# Changes to an antibody Fv directed at a PIN domain-containing protein from Pseudomonadota

Target sequence: MNEGPRLIVLDTNVVLDILHFDEALTRPLRTALETGILHGAVSEATFGEWTRVLTYPVFRLSPAHQAERSATYRAWCDFFTPPAVTGVARCRDRDDQKFLDLAAGLSIPLVSKDRAVLKLRRRRHPQPLIFSPLDACAWLAGGS

Starting Fv, numbered sequentially along each chain: VH: EVKLQESGPSLVKPSQTLSLTCSVTGDSILSDDWSWIRQFPGNRLEYMGFVDLDGKAIYNPSLKSRISITRDTSKNQYYLDLNSVTTEDTAVYYCANDFLDYWGQGTTVTVSS VL: DIELTQSPATLSVTPGNSVSISCRASQSLEDGDGENYLFWYQQKSHESPRLLIKYASYPESGIPSRFSGSGSGTDFTLSINSVETEDLAVYFCQQELTDIYTFGGGTKLEIK

The predicted pose of the binder on its target:
């Protein structure tokens, strides 16, 4: 294993919990990202979704605050061109497939709150490994 | 081991609100989505809806104007409210996790004047 | 809604004989990678349902080997080889392809 940071794929709603809402449940993940023990893995497509979501009126973010949030997450992430993969679990929700493909291609976990994604944990041999946010915090603590 | 237990009244009068509690032990309700299912006399099962990890709920369209599913993470409980009940709401009510591999024992609710 | 039609509604069987229960879906339960979102449950008198078979053909842990599932798309079968007296129950199919799950009407297995 390389001595670099641990890698994980975060769906956009988990990134919102960490960065925008500062949810208590996800603070261990936030701390790990801030200290560099953990890095987010992103592709152009998944990072693009993050930047687009920041523009939604519900969040009432100025362009300056949008840029700040975007830059903060970018600093926590490593960018990848998604590897070609086979055997990746298929999600009924097509908007979430890019996260599954990225995590499977890099052989790293995906953290999600999406019911369609979390249901894939029931498959016999799920690829990639999928965590709820609570399970991701437990994985991070156990791995240290 | 995850365990679920329903609680609430066994008799409700027509037009009132049916309110049930599901107590979850052995795991945090923040680790999954959580369901309510009911079983009518004659065995027919109906999935009523669920509450997700964010506390947002999705309901069976047949119930959408009458049903509310909520939760209290500090008590590790989630709830069913069904408004304006009639005798046709008489059923056994179950709570369950999203995968439907863990079910409560069920609680019988009779709607009768 | 995806409707699930079970047949027969009732079966009577002598212990040691085999039975099959049919479940037909109003539309395909197969997702894009070929997985079928059809599940089988057993419910004994005064008990909650118990998961038997996942994804049409995968037995849940601890389920006796005499239970098996087959089928794909819209047509599915639960098979019980060499029925035992403890198998007296109602059997349901259930789909998880949509957000609001649906169940078959149930098949009551009676022991002669």
């Amino acid at each position: 294993m390389n001595e670099g940071p641990r890698l994980i794929v975060l769906d956009t709603n988990v990134v919102l919990d960490i960065l925008h809402f500062d949810e208590a449940l996800t603070r261990p993940l936030r701390t790990a990202l801030e200290t560099g023990i953990l890095h987010g893995a992103v592709s152009e497509a998944t990072f693009g979704e993050w930047t687009r979501v920041l523009t939604y009126p519900v969040f009432r973010l100025s362009p300056a605050h949008q840029a700040e949030r975007s830059a903060t997450y970018r600093a926590w992430c490593d960018f990848f061109t998604p590897p070609a993969v086979t055997g990746v679990a298929r999600c009924r929700d097509r908007d979430d497939q890019k996260f599954l493909d990225l995590a499977a291609g890099l052989s790293i976990p995906l953290v999600s709150k999406d019911r369609a994604v979390l249901k894939l944990r029931r498959r016999r041999h799920p690829q990639p490994l999928i965590f709820s946010p609570l399970d991701a915090c437990a994985w991070l603590a156990g791995g240290s | 081991e995850v365990k679920l237990q329903e609680s609430g009244p066994s008799l409700v009068k027509p037009s009132q609100t049916l309110s049930l509690t599901c107590s979850v032990t052995g795991d945090s309700i923040l680790s999954d989505d959580w369901s309510w299912i009911r079983q009518f006399p004659g065995n027919r099962l109906e999935y009523m809806g669920f509450v997700d990890l964010d506390g947002k709920a999705i309901y069976n369209p047949s119930l959408k104007s009458r049903i509310s599913i909520t939760r209290d993470t500090s008590k590790n409980q989630y709830y069913l409210d069904l408004n304006s009940v009639t005798t046709e709401d008489t059923a056994v009510y179950y709570c369950a996790n999203d995968f439907l591999d863990y079910w409560g024992q069920g609680t019988t609710v009779t709607v009768s004047s | 809604d995806i409707e699930l039609t079970q047949s027969p509604a009732t079966l009577s069987v002598t212990p040691g004989n085999s039975v099959s229960i049919s479940c037909r879906a109003s539309q395909s339960l197969e997702d894009g990678d070929g997985e079928n979102y059809l599940f089988w449950y057993q419910q004994k008198s005064h008990e909650s349902p118990r998961l038997l078979i996942k994804y049409a053909s995968y037995p849940e842990s601890g389920i006796p080997s005499r239970f098996s599932g087959s089928g794909s798309g819209t047509d599915f079968t639960l098979s019980i080889n060499s029925v035992e007296t403890e198998d007296l129950a109602v059997y349901f199919c259930q789909q998880e392809l949509t957000d609001i799950y649906t169940f078959g009407g149930g098949t009551k297995l009676e022991i002669k």

All structures and effects on binding described here were computational predictions, not measurements.

## Trial 1: heavy-chain D33F and F99D, light-chain E35V and Y37L

Applied to the starting Fv, these changes strongly favored predicted binding, and the variant became the template, the design on which further changes were made. In CDR-H1, F33 gave up the aspartate's salt bridge to target R115 but packed against R115 and L118. In CDR-H3, where phenylalanine had only rested on target R122, D99 kept that contact, hydrogen-bonded to its backbone and formed salt bridges with K119 and R122. Light-chain V35 lay against target R123 as glutamate had, and L37 remained peripheral.

Nearby, heavy-chain D98 gained a salt bridge to target K119 and light-chain F39 settled against R122. Placing a ring beside leucine and a carboxylate between basic residues plausibly helped, although no change was tested alone.

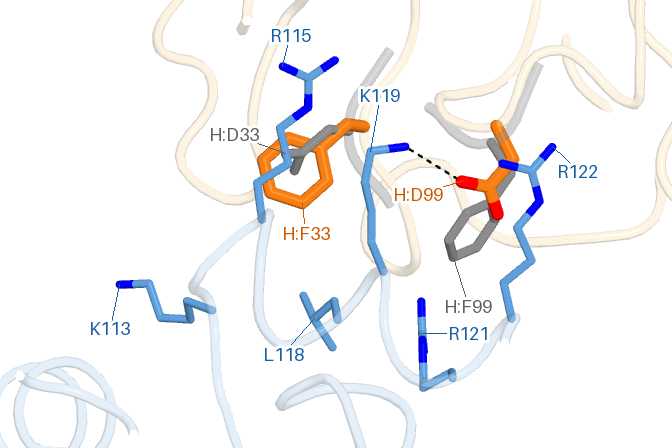
Heavy-chain F99D and D33F near target R115, L118, K119 and R122, with old side chains gray, new ones orange and target residues blue. In every panel, a dashed line is a polar contact in that particular model; the text follows the consensus of the predictions, so the two can differ.

## Trial 2: heavy-chain F33W and F50W

Predicted affinity with F33W and F50W showed a steep decline from the template. W33 added contacts with target K113 and D114, while W50 in CDR-H2 lay against R115 as before. The contacts did not explain the loss, though two indoles may have crowded the same arginine.

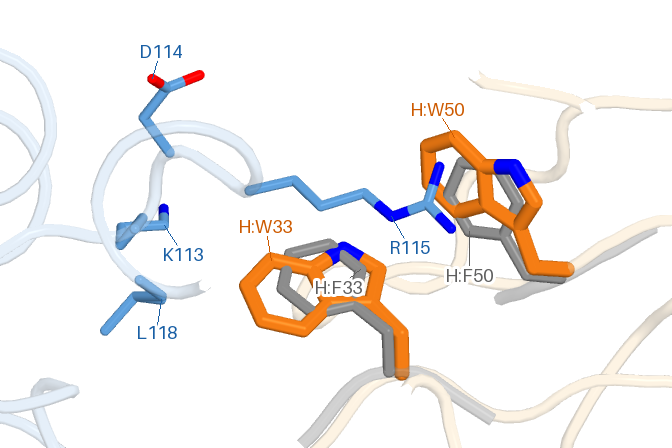
Heavy-chain F33W and F50W with target K113, D114, R115 and L118.

## Trial 3: heavy-chain F33W and D98W, light-chain D31E and G32E

With the binder carrying these changes, its affinity was predicted to fall sharply. No reliable complex emerged. D98W removed the CDR-H3 carboxylate that paired with target R115 and K119, and F33W added bulk beside it. The added negative charge in CDR-L1 evidently did not compensate.

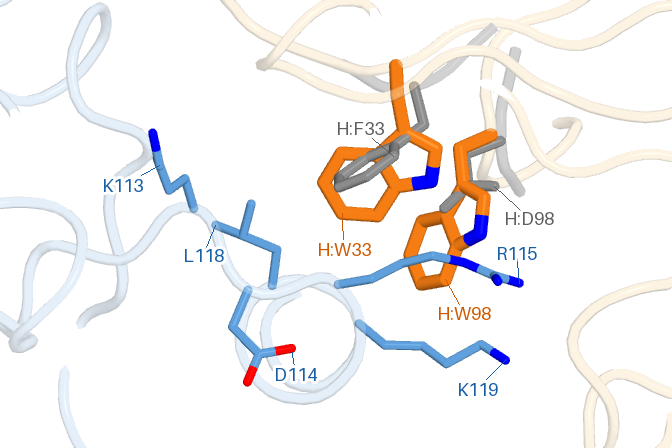
Heavy-chain F33W and D98W near target R115, L118 and K119.

## Trial 4: heavy-chain S31T and L53I, light-chain D31T and Y101R

The predicted effect was much weaker binding, with no dependable placement of the Fv. The heavy-chain changes were conservative. D31T, however, removed an acid paired with target R123, and Y101R put a positive charge in CDR-L3 where tyrosine had hydrogen-bonded to R115 and K119. Repulsion was a plausible contributor.

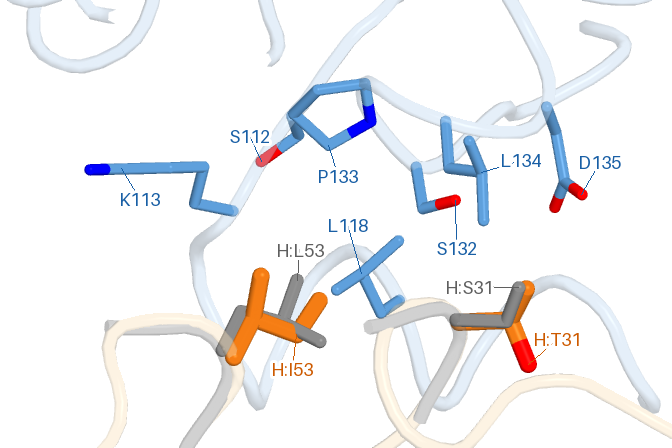
Heavy-chain L53I and S31T near target K113, L118 and L134.

## Trial 5: heavy-chain S31W, light-chain D31T, Y55L and E96D

Introduced into the template, this set was a setback for predicted binding. Heavy-chain W31 gained packing on target L25 and L134, and light-chain D96 preserved the salt bridges to K119 and R122. But T31 lost its predecessor's pairing with target R123, and L55 only grazed R122, whereas tyrosine had lain against R122 and R123. Heavy-chain D99 also lost its backbone hydrogen bond to R122. Losses around these arginines apparently outweighed the new hydrophobic contact.

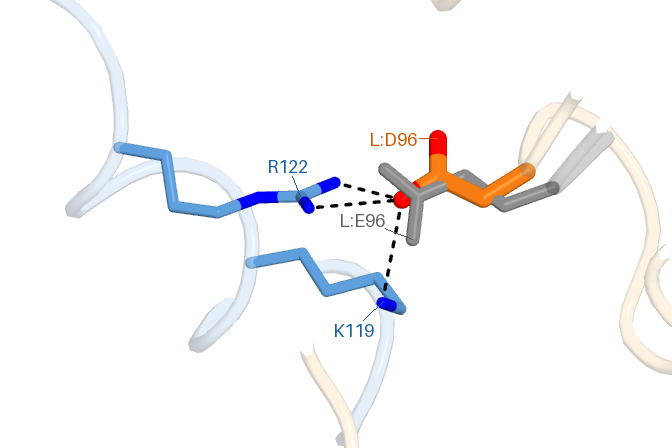
Light-chain E96D with target K119 and R122.

## Trial 6: heavy-chain D54Y, light-chain Y101E

Applied to the template, D54Y and Y101E strongly disfavored modelled binding. Y54 relieved a close approach to the like-charged target D17, but traded a salt bridge with K113 for a hydrogen bond and packing. E101 gained salt bridges to target R115 and K119 while losing the ring's packing on them. Either trade might have been costly, and the added ion pairs did not secure an improvement.

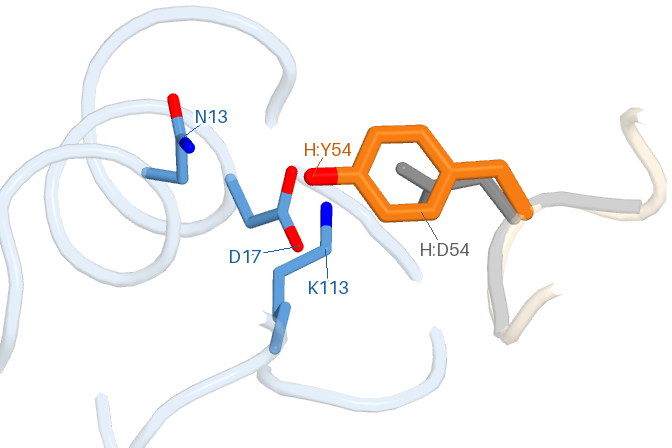
Heavy-chain D54Y with target N13, D17 and K113.

## Trial 7: heavy-chain D98G, light-chain D31T, D33S and D99F

Computed affinity dropped far below that of the template, and the Fv found no convincing pose. Every change removed an aspartate: heavy-chain D98 had paired with target R115 and K119, light-chain D31 and D33 with R123, and light-chain D99 with R115. So basic a surface probably could not tolerate their combined loss.

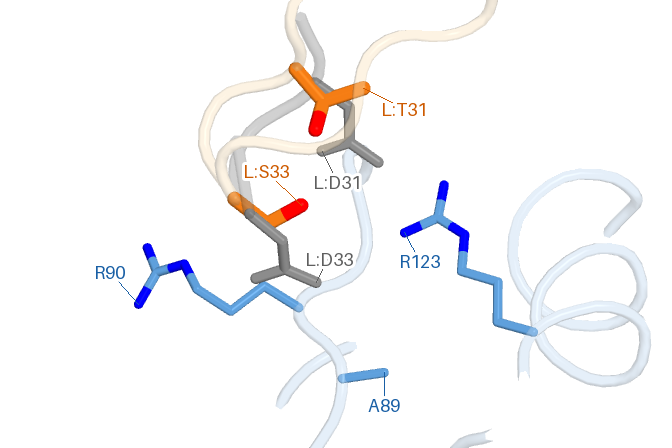
Light-chain D33S and D31T near target A89, R90 and R123, with the variant laid onto the earlier pose.

## Trial 8: light-chain G32L and Y58E

With G32L and Y58E, affinity was predicted to rise, and both were carried forward in a new template. In CDR-L1, glycine had scarcely reached target R90, whereas leucine packed against it. In CDR-L2, Y58 had made no consistent contact, whereas E58 lay against target R124 and formed a salt bridge with it. Arginine offers both an aliphatic stem and a charged tip, so either change could have contributed.

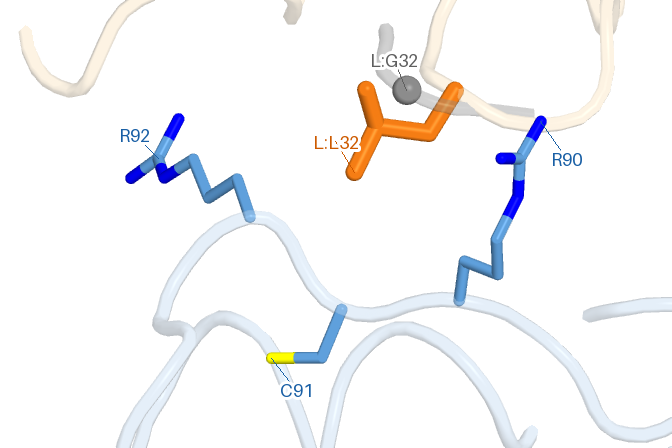
Light-chain G32L with target R90, C91 and R92.

## Trial 9: heavy-chain F33N, light-chain L32E, L97W and D99E

The expected effect was far weaker binding, and the Fv adopted a different pose. Heavy-chain N33 left target R115 and L118. Light-chain E32 moved from target R90 to R121 and R122, close to the like-charged D135, while W97 and E99 left R92 for R122 and R124, respectively. Removing nonpolar side chains at heavy-chain 33 and light-chain 32 may have loosened the original arrangement.

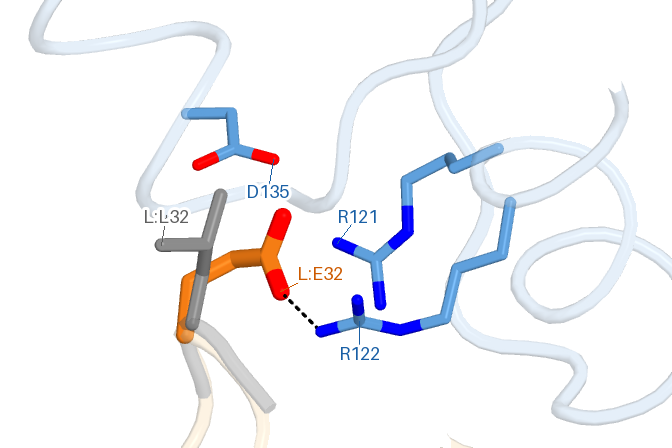
Light-chain L32E with target R121, R122 and D135, with the old binder laid onto the new pose.

## Trial 10: heavy-chain S31Q, light-chain D31N, D33T and V35I

Introduced together, these changes were a major setback for predicted binding and left the pose uncertain. Light-chain D31 had paired with target R123, and D33 had packed on A89 and R90 and hydrogen-bonded to the R90 backbone. Neutralizing these CDR-L1 acids seemed a likelier cause than the mild V35I or the peripheral S31Q.

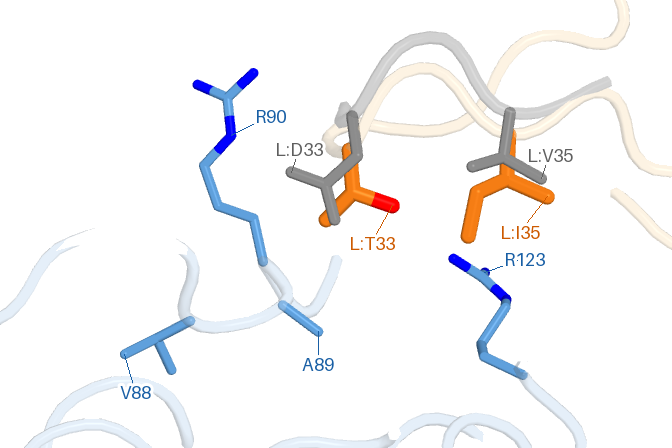
Light-chain D33T and V35I near target A89, R90 and R123, with the variant laid onto the earlier pose.

## Trial 11: heavy-chain S31P and F33Y, light-chain F39L and L97Y

Applied to the template, this combination strongly disfavored computed binding. Heavy-chain Y33 hydrogen-bonded to the target backbone at K113 and R115 but no longer packed on L118, and light-chain L39 largely lost the ring's contact with R122. Heavy-chain P31 gained packing on target L134, and light-chain Y97 kept the backbone hydrogen bond to R92. The lost packing may have mattered most, though proline could also have strained CDR-H1.

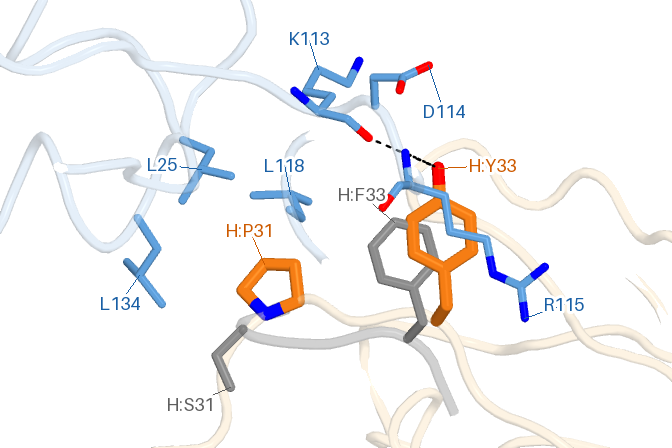
Heavy-chain F33Y and S31P near target K113, R115, L118 and L134.

## Trial 12: heavy-chain S28L and L30V, light-chain L97Q and D99E

Predicted affinity showed no real departure from the template, which was retained. Heavy-chain L28 packed on target L134, while V30 stayed marginal. Light-chain Q97 kept the backbone hydrogen bond to target R92, an interaction apparently indifferent to the side chain. E99 kept its backbone hydrogen bond to target R115 but lost the salt bridges to R92 and R115, suggesting that these were dispensable or their loss was offset.

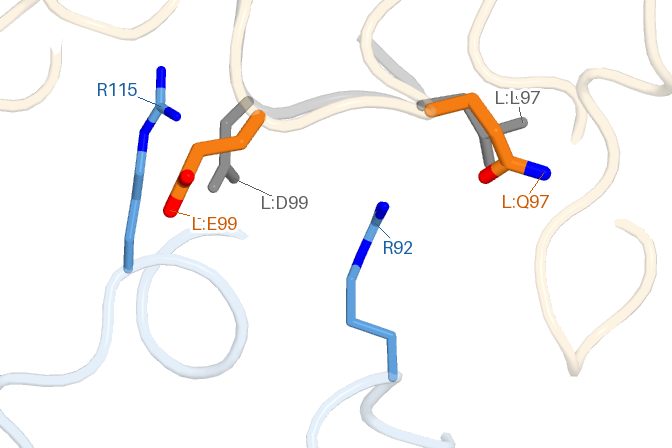
Light-chain D99E and L97Q with target R92 and R115.

## Trial 13: heavy-chain F50L, light-chain D99E

With F50L and D99E, affinity was predicted to hold about steady, and the template stayed unchanged. L50 still packed on target R115, so an aromatic ring appeared unnecessary there. E99 again kept only the backbone hydrogen bond, strengthening the inference that salt bridges from this position contributed little.

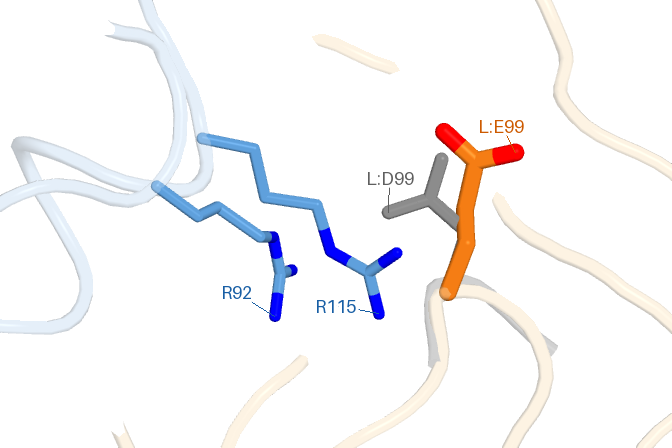
Light-chain D99E with target R92 and R115.

## Trial 14: heavy-chain D54N, light-chain Y101R

The predicted effect of D54N and Y101R was weaker binding. N54 avoided the repulsion from target D17 but reduced the K113 salt bridge to a hydrogen bond. R101 replaced the tyrosine's hydrogen bonds with a positive charge close to target R115 and K119. Both changes plausibly worsened the electrostatic match.

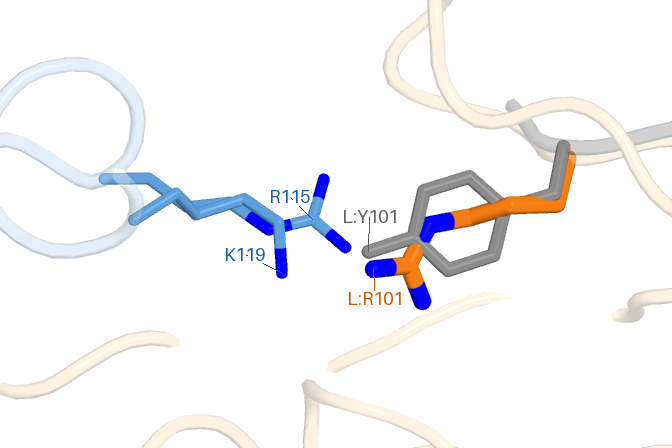
Light-chain Y101R with target R115 and K119.

## Trial 15: heavy-chain D98P, light-chain L32R, L37R and F39G

Introduced into the template, these changes were a severe setback for modelled binding. Heavy-chain P98 lost the salt bridges to target R115 and K119, and light-chain G39 lost contact with R122. Light-chain R32 left target R90, reaching the R92 backbone but approaching the like-charged R94, while R37 only brushed R92. Heavy-chain D99 and light-chain D31 also lost their pairings with target R122 and R123, respectively. Added positive charge and lost anchors probably acted together.

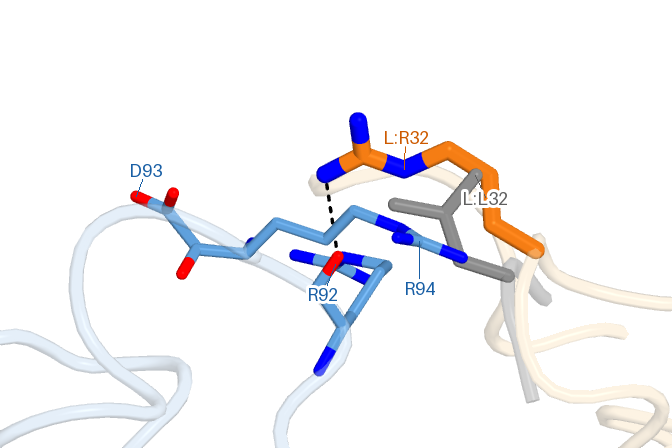
Light-chain L32R with target R92, D93 and R94, with the old binder laid onto the new pose.

## Trial 16: heavy-chain S31T and D98W, light-chain D31Y and E96W

Applied to the template, this set strongly disfavored predicted binding, and no trustworthy pose remained. Bulky aromatics replaced heavy-chain D98 and light-chain D31 and E96, acids that between them had paired with target R115, K119, R122 and R123. Rings were seemingly poor substitutes for those charges.

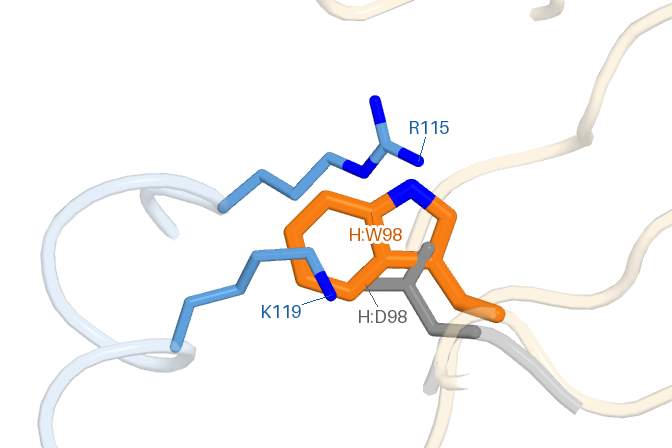
Heavy-chain D98W with target R115 and K119, with the variant laid onto the earlier pose.

## Trial 17: heavy-chain L53S and D99F, light-chain L32G and E58Y

Computed affinity showed a large decline from the template. Three changes restored starting residues. Heavy-chain F99 still lay against target R122 but lost the salt bridges and backbone hydrogen bond, light-chain G32 withdrew from R90, and Y58 touched R124 without ion pairing. Heavy-chain S53 also gave up most of its contact with target K113. The result supported the value of the earlier changes without separating their contributions.

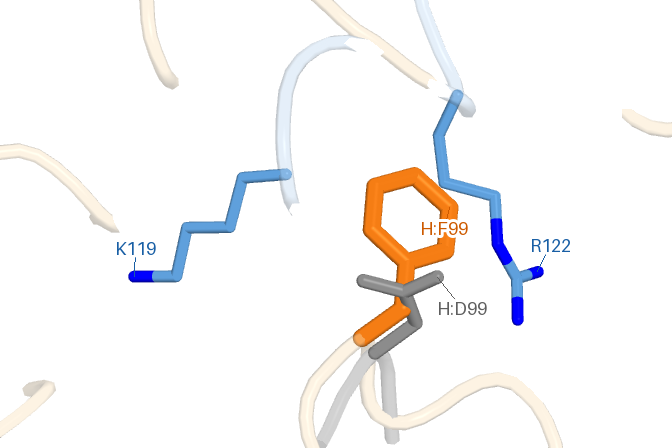
Heavy-chain D99F with target K119 and R122.

## The final design

The template from trial 8 was the best design overall and was predicted to bind far better than the starting Fv. It carried heavy-chain D33F and F99D and light-chain G32L, E35V, Y37L and Y58E.

Final Fv: VH: EVKLQESGPSLVKPSQTLSLTCSVTGDSILSDFWSWIRQFPGNRLEYMGFVDLDGKAIYNPSLKSRISITRDTSKNQYYLDLNSVTTEDTAVYYCANDDLDYWGQGTTVTVSS VL: DIELTQSPATLSVTPGNSVSISCRASQSLEDLDGVNLLFWYQQKSHESPRLLIKYASEPESGIPSRFSGSGSGTDFTLSINSVETEDLAVYFCQQELTDIYTFGGGTKLEIK

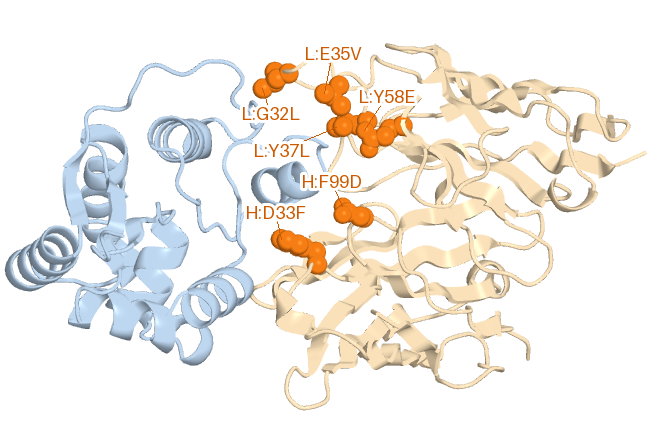
The whole final complex, with the target pale blue, the binder pale orange and side chains that differ from the start as orange spheres.

## What the target wanted from a binder

The predictions favored acids facing the target's basic helix and adjoining loops, although changes always came in groups and individual roles were inferred. Heavy-chain D98 and D99 and light-chain E96 surrounded target R115, K119 and R122. Farther out, heavy-chain D54 paired with target K113, light-chain D31 with R123 and light-chain E58 with R124, while light-chain D33 held the R90 backbone.

They also favored well-fitted packing among those charges: heavy-chain F33 on target R115 and L118, light-chain L32 on R90, light-chain F39 and Y55 on R122, and light-chain Y101 packing on R115 while hydrogen-bonding to it and K119. Leucine at heavy-chain 50, glutamine at light-chain 97 and glutamate at light-chain 99 appeared tolerable.

The predictions argued against removing the central acids, adding arginines opposite the basic surface, crowding target R115 with tryptophans, or replacing heavy-chain F33 or light-chain Y101. Extra packing on target L134 never came with a predicted gain.